Interviewer: The target is an N-acetyltransferase domain-containing protein from Cyanophyceae: MFASKTPRIITRTNDEDLVLPALNQLFAKAGQPVRDLAKLEIALQNSLLFVTARILRDDAVVGFVRVTGDGVFNAAIWDFVVDPSLSNGEDIKKMLLQRLKQEIRRTGLQCSVTIFAQPEDVAFLQKANFSEDQDGIQAMALRRGLLKWRSPF

The starting design is a 64-residue minibinder: SEEIIEELIRIRKKKIIVEGMIKALEEADPEGSDETDDKLETLKNIRATLNEQWHRALRRLRAQ

In silico complex, binder last:
């Protein structure tokens, strides 16, 4: 029987087969800036772990998330992204976070975990047990003057 | 050193076999089905594990 237009998805931790241009294509599809490939490689090498989601049949990368930090006091989740053209995008987001939470437990990361999320993901993340802590440590962005030295990407 | 090289050879032989099985399933059922997809998922997870083992062995060889 032909599948119901909803492709089967698999997830992988620290995907050794990830091709960085394919990850940039995913960022671009999600309306995010593409990254310099050399910087992206360094970013992945310095991440504690990352998770990919791929379409089973063609191996296409359709979701991604990564964790940075020292792994003992703090961990930060970055680049939580799913291909917005897929009708099962919410399920893929659930799969990515489920795999990520399992990996955090398995590796024994007993530290604070914070996500830097796109605004449109906030409601989804609240259902996934993330919350804003108004009484806790606050995030403050460094203001860059009128002149920028380097693109953050 | 010789043990790591023998390990790499064994892993490569397994990767060739697994890749052939994946290709054969994809060609035999290009439309896809739940039965074929279950087999493909199993095989592609094995391939990912073999790729992990391959890279780990290479890192061990380079550390000598």
């Amino acid at each position: 029987m032909f599948a119901s237009k909803t492709p089967r998805i698999i997830t992988r931790t620290n995907d050794e087969d990830l091709v960085l241009p394919a990850l940039n294509q995913l960022f671009a599809k999600a309306g995010q800036p593409v990254r310099d490939l050399a910087k992206l490689e360094i970013a992945l090498q310095n991440s504690l772990l990352f998770v990919t989601a791929r379409i089973l049949r063609d191996d296409a990368v359709v979701g991604f998330v990564r964790v940075t930090g020292d792994g003992v006091f703090n961990a930060a989740i970055w680049d939580f992204v799913v291909d917005p053209s897929l009708s099962n995008g919410e399920d893929i987001k659930k799969m990515l976070l489920q795999r990520l939470k399992q990996e955090i437990r398995r590796t024994g990361l007993q530290c604070s975990v914070t996500i830097f999320a796109q605004p449109e993901d906030v409601a989804f993340l609240q259902k996934a047990n993330f919350s804003e802590d108004q009484d806790g440590i606050q995030a403050m962005a460094l203001r860059r003057g009128l002149l920028k030295w380097r693109s953050p990407f | 050193s010789e043990e790591i090289i023998e390990e790499l050879i064994r892993i490569r032989k397994k990767k060739i076999i697994v890749e052939g099985m994946i290709k054969a399933l994809e060609e035999a059922d290009p439309e896809g089905s739940d039965e074929t997809d279950d087999k493909l998922e199993t095989l592609k997870n094995i391939r990912a594990t073999l790729n992990e083992q391959w890279h780990r062995a290479l890192r061990r060889l380079r550390a000598q």

How does it sit?

Designer: Mostly on its second helix. Binder D37 through R47 face the target's R8, I10 and L56–D59 loop, while A48 through R59 reach target R12, E16 and D17. The loop between the binder's helices meets target F2 and R57. Every structure and binding verdict here is a computed prediction, not a measurement.

Interviewer: In the first trial, how does E52→Q affect affinity?

Designer: Predicted affinity increases. This second-helix residue only brushes target T13 and E16, and glutamine adds a light touch on N14. Removing a negative charge near E16 may help. Binder N45 also gains a hydrogen bond to target R12, and binder R47 no longer sits near that like charge. This becomes the template, the best design so far, on which further changes are made and judged.

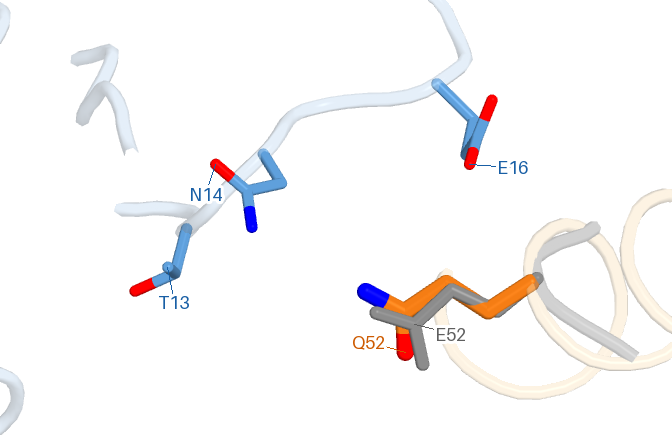
E52→Q beside target T13, N14 and E16, with the old side chain gray, the new one orange and target residues blue. In every panel, a dashed line is a polar contact in that particular model; the discussion ignores those that don't recur across predictions.

Interviewer: Is G32→D better, worse or equivalent?

Designer: Worse, by prediction. The loop glycine grazes target R57. Aspartate forms a salt bridge with it and a backbone hydrogen bond to target K5, but binder P30 loses its backbone bond to R57. The loop may need glycine's flexibility.

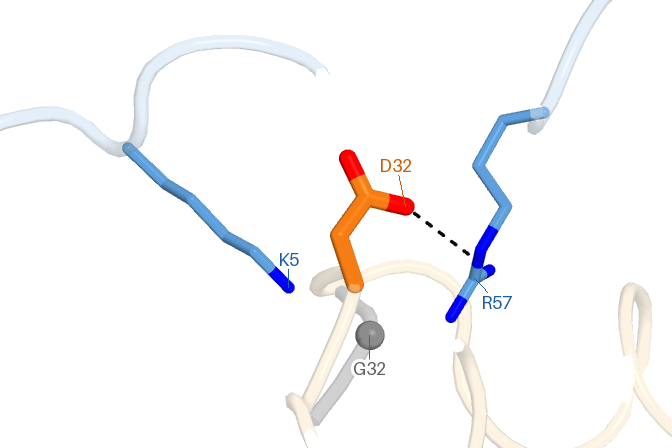
G32→D with target K5 and R57.

Interviewer: Does K44→F improve recognition?

Designer: No, predicted recognition worsens sharply. In the middle of the second helix, lysine pairs with target D59, hydrogen-bonds to the backbone of L56 and R57, and makes a backbone bond with R12. Phenylalanine offers neither charge nor side-chain hydrogen bonds, and no reliable bound arrangement emerges.

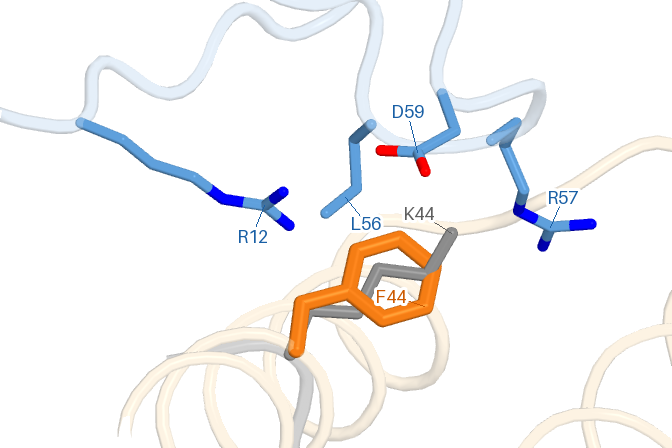
K44→F with target R12, L56, R57 and D59.

Interviewer: Is binding diminished with K44→T?

Designer: Yes, in the model. Threonine rests against target L56 but loses lysine's polar contacts, and binder P30 lets go of target R57. A short, neutral side chain apparently cannot substitute.

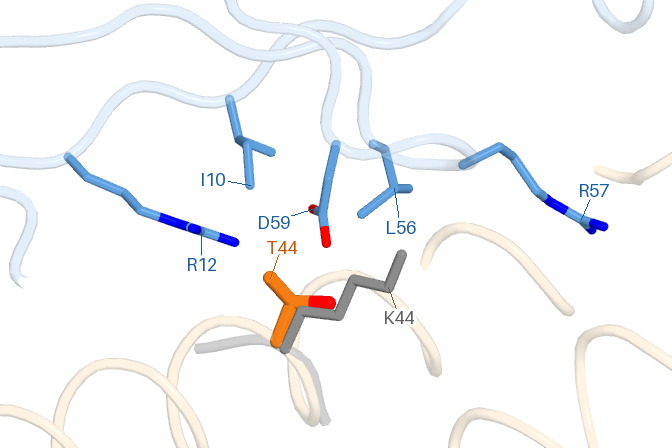
K44→T with target I10, R12, L56, R57 and D59.

Interviewer: Does H55→A make the binder less sticky?

Designer: No, it should be about equally sticky. Both residues lie against target E16 late in the second helix, so the histidine ring seems dispensable. The template keeps H55.

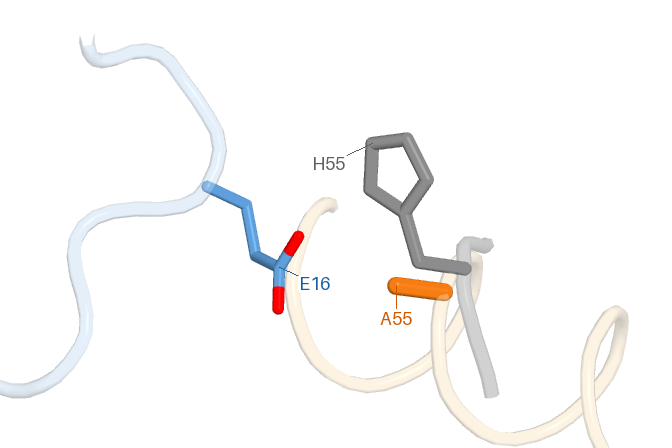
H55→A with target E16.

Interviewer: Is E27→K an upgrade?

Designer: More of a predicted sidegrade. Neither residue at this first-helix position holds a lasting target contact, which probably explains why reversing the charge matters so little. E27 stays.

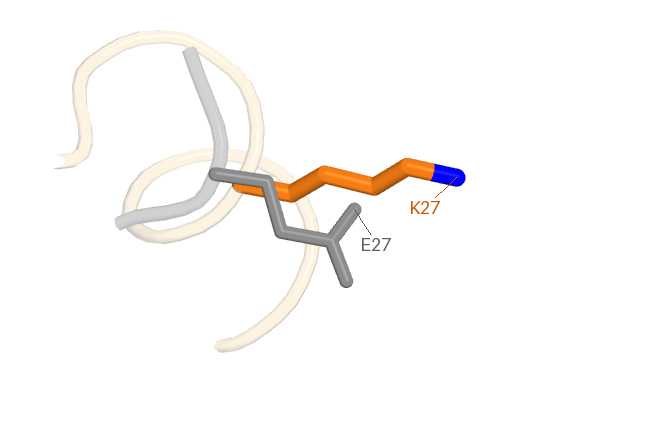
E27→K, with no target residue close enough to draw.

Interviewer: What does D29→K do to affinity?

Designer: Computed affinity falls steeply, and the binder's placement becomes uncertain. The loop aspartate makes a backbone hydrogen bond with target R57. Lysine might repel that arginine or reshape the loop, but the cause is unresolved.

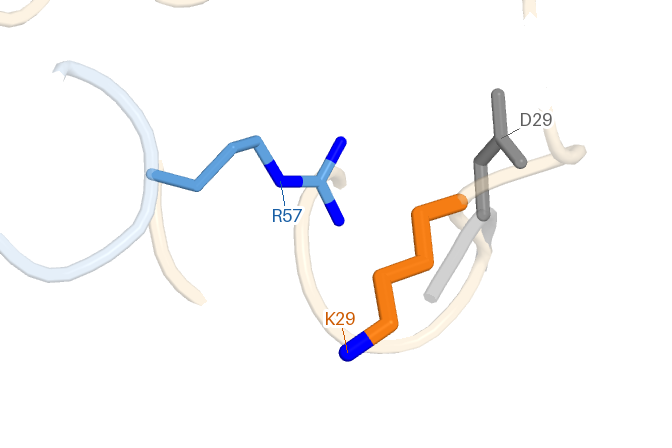
D29→K, laid onto the template's pose, with target R57.

Interviewer: How does R47→N compare?

Designer: It is a worse binder in the prediction. The second-helix arginine forms a salt bridge with target D59, while asparagine keeps no stable contact. Binder K44 also loses its bonds to target R12 and R57, and N45 its bond to R12, so the arginine may steady its neighbours.

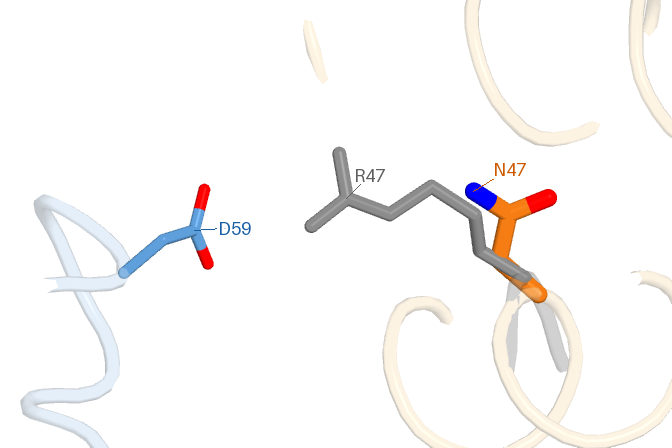
R47→N with target D59.

Interviewer: Does D38→Y give better recognition?

Designer: No, modelled recognition worsens. Early in the second helix, aspartate pairs with target R8; tyrosine finds no lasting partner. Binder Q52 gains contacts with target T13 and E16, while P30 loses its bond to R57. The missing charge pair is the likeliest cost.

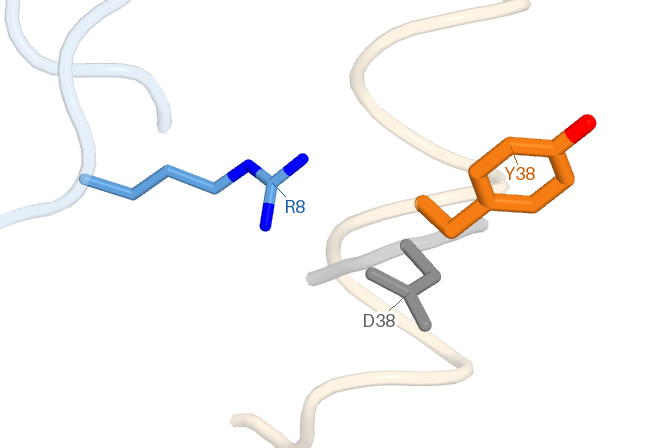
D38→Y with target R8.

Interviewer: Does K44→L weaken binding?

Designer: Yes, predicted binding is greatly diminished. Leucine touches target L56, but lysine's salt bridge and hydrogen bonds disappear, and binder L40 loses its own contact with L56. Hydrophobic packing seems a poor trade here.

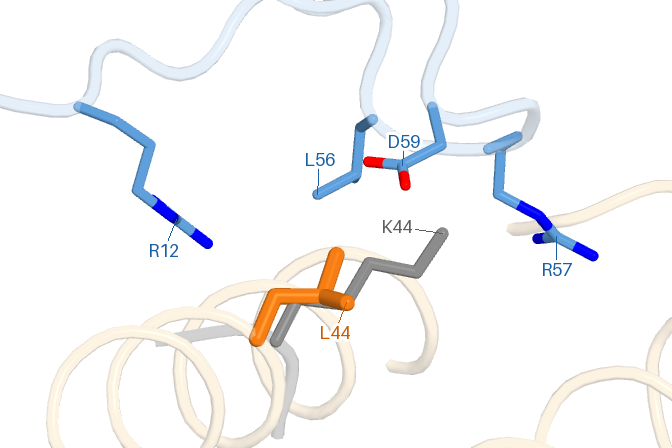
K44→L with target R12, L56, R57 and D59.

Interviewer: Is the A48→E variant less sticky?

Designer: Yes, it is expected to be. Alanine sits against target R12 from the second helix. Glutamate keeps that contact, adds salt bridges to target R12 and R99, and bonds to T13's backbone. However, binder K44 loses its bond to target R57, and binder R59 its pairing with target E16. The larger residue may shift the helix, and added contacts need not mean a better fit.

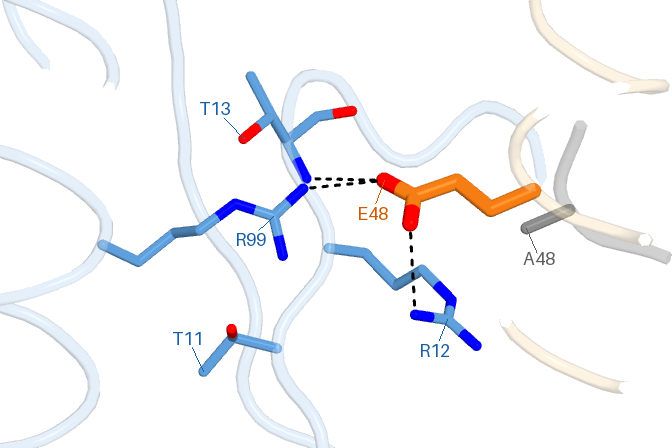
A48→E with target T11, R12, T13 and R99.

Interviewer: Does K44→W count as an upgrade?

Designer: No, a large predicted downgrade. Tryptophan leans on target L56 without replacing lysine's polar contacts. Binder P30 also parts from target R57, and A48 from R12. Small or bulky, every neutral replacement tried fares worse, suggesting that the site needs lysine's charged tip and reach.

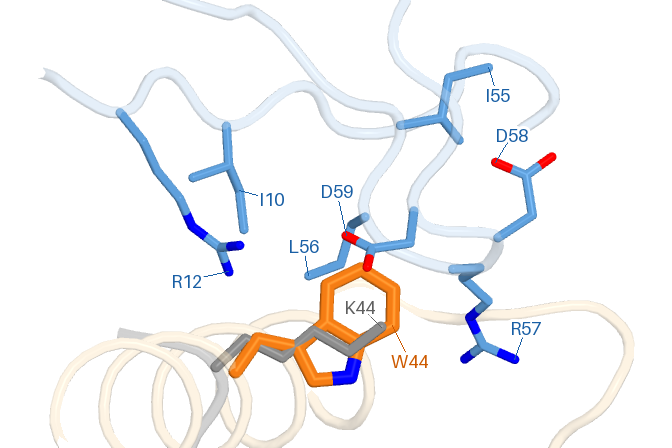
K44→W with target I10, R12 and I55 through D59.

Interviewer: What is the effect of N51→I?

Designer: There is no discernible effect on predicted affinity. This second-helix asparagine packs and hydrogen-bonds with target D17, whereas isoleucine lies against E16. Binder R47 picks up D17 but approaches the like-charged target R12, and binder E41 and K44 lose some contacts. Gains and losses may cancel. The template is unchanged.

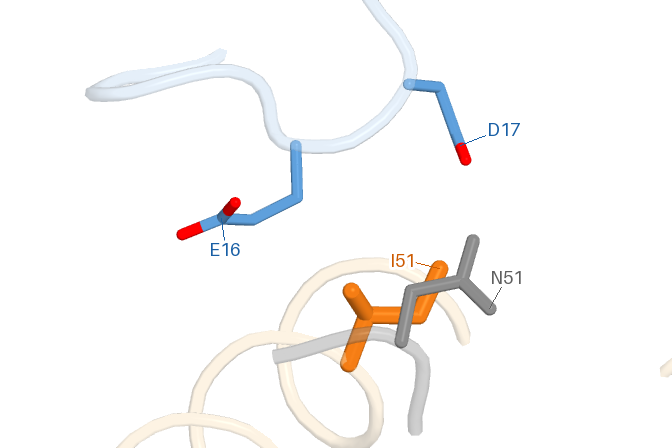
N51→I with target E16 and D17.

Interviewer: Better, worse or equivalent for D37→N?

Designer: Far worse, as computed, with no dependable docking position. Near the start of the second helix, aspartate forms salt bridges with target K5 and R57 and rests on L56. Asparagine is almost the same shape but neutral, which points to the charge as what matters.

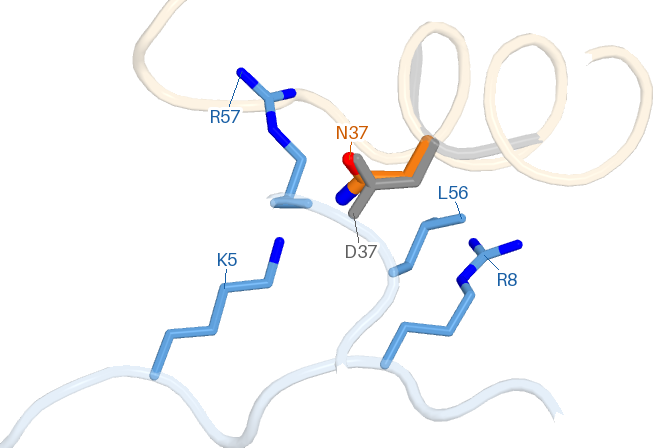
D37→N, laid onto the template's pose, with target K5, R8, L56 and R57.

Interviewer: Is recognition improved by E26→L?

Designer: Yes, predicted recognition improves. Glutamate on the first helix scarcely reaches target R57, while leucine packs against it. Arginine has a hydrocarbon stretch beneath its charged tip, which may suit a nonpolar neighbour. L26 joins Q52 in the template.

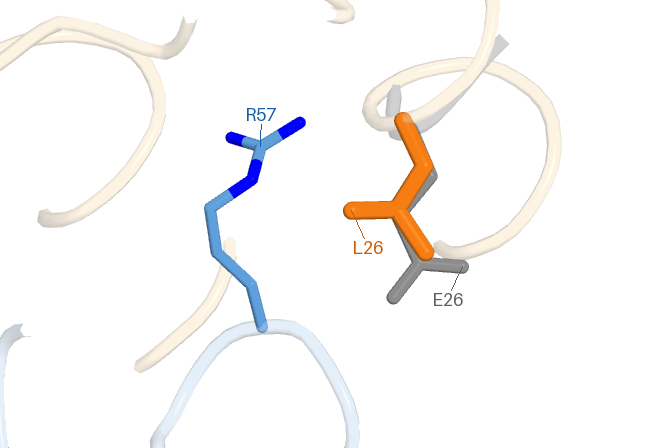
E26→L with target R57.

Interviewer: Does N51→S diminish binding?

Designer: No, modelled binding is enhanced. Serine keeps the hydrogen bond to target D17 without asparagine's packing there, so a compact donor may fit more easily. Binder Q52 also bonds to target T13's backbone, but that appears in worse variants too and cannot explain the gain alone. S51 enters the template.

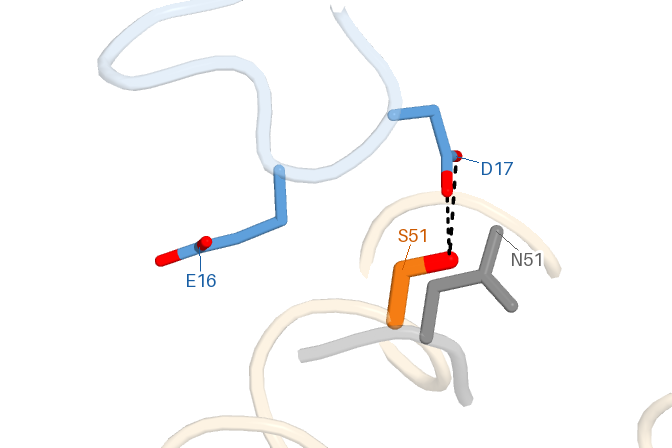
N51→S with target E16 and D17.

Interviewer: Does the binder lose stickiness with K15→P?

Designer: Yes, according to the prediction. The lysine only skims target D17, and proline has no consistent contact. So small a loss explains little; more likely, proline disturbs the first helix, since it lacks the backbone hydrogen that helices rely on.

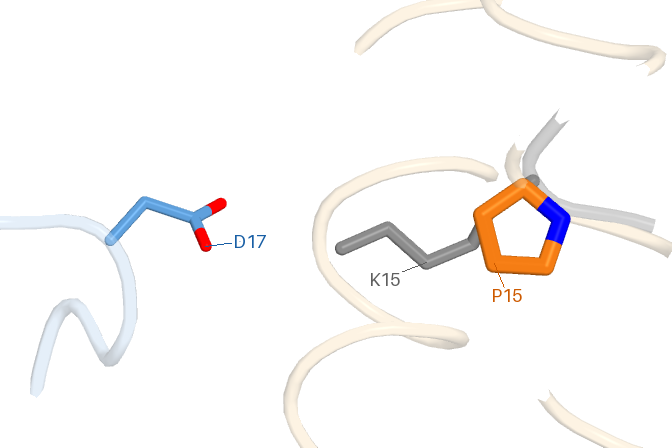
K15→P with target D17.

Interviewer: Is R62→A an upgrade?

Designer: No, it is predicted to be a sidegrade. Near the end of the second helix, neither residue stays in touch with the target. The template keeps R62.

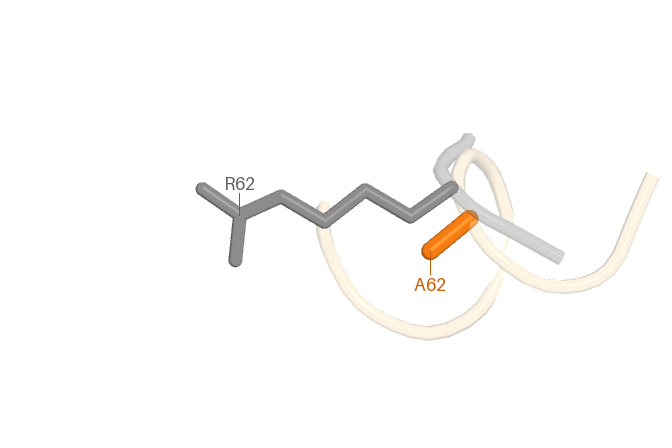
R62→A, with no target residue near enough to show.

Interviewer: Which design comes out best overall?

Designer: The one carrying E26→L/N51→S/E52→Q. It is predicted to bind far better than the start, with a confidently modelled interface.

Its sequence is: SEEIIEELIRIRKKKIIVEGMIKALLEADPEGSDETDDKLETLKNIRATLSQQWHRALRRLRAQ

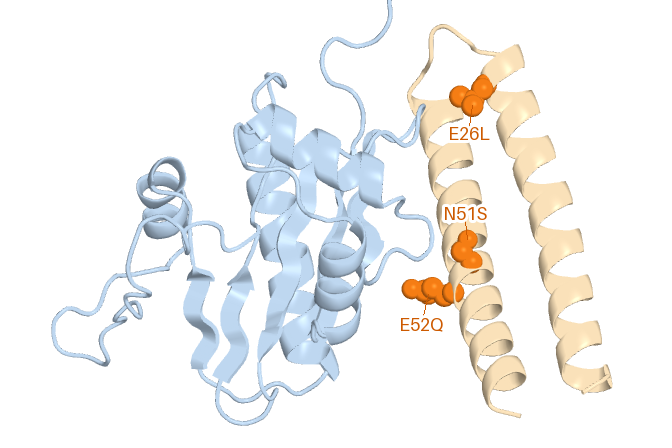
The final complex, with the target pale blue, the binder pale orange and side chains that differ from the start as orange spheres.

Interviewer: What does this target want from a binder?

Designer: The predictions favor matched charges around the target's L56–D59 loop. Binder K44 and R47 supply long, positive side chains for target D59, with K44 also holding the loop's backbone. Binder D37, D38 and E41 supply negative charges for target R57 and R8, though E41 is untested.

Around that core, they favor nonpolar leucine at binder position 26 against target R57, small alanine at 48 against R12, a compact hydrogen-bond donor at 51 for D17, and neutral glutamine at 52 near E16. Binder positions 27, 55 and 62 tolerate the changes tried.

They argue against removing the charges at binder 37, 38, 44 or 47, replacing loop residues D29 or G32 as tried here, putting proline in the first helix, or adding salt bridges at the expense of existing contacts.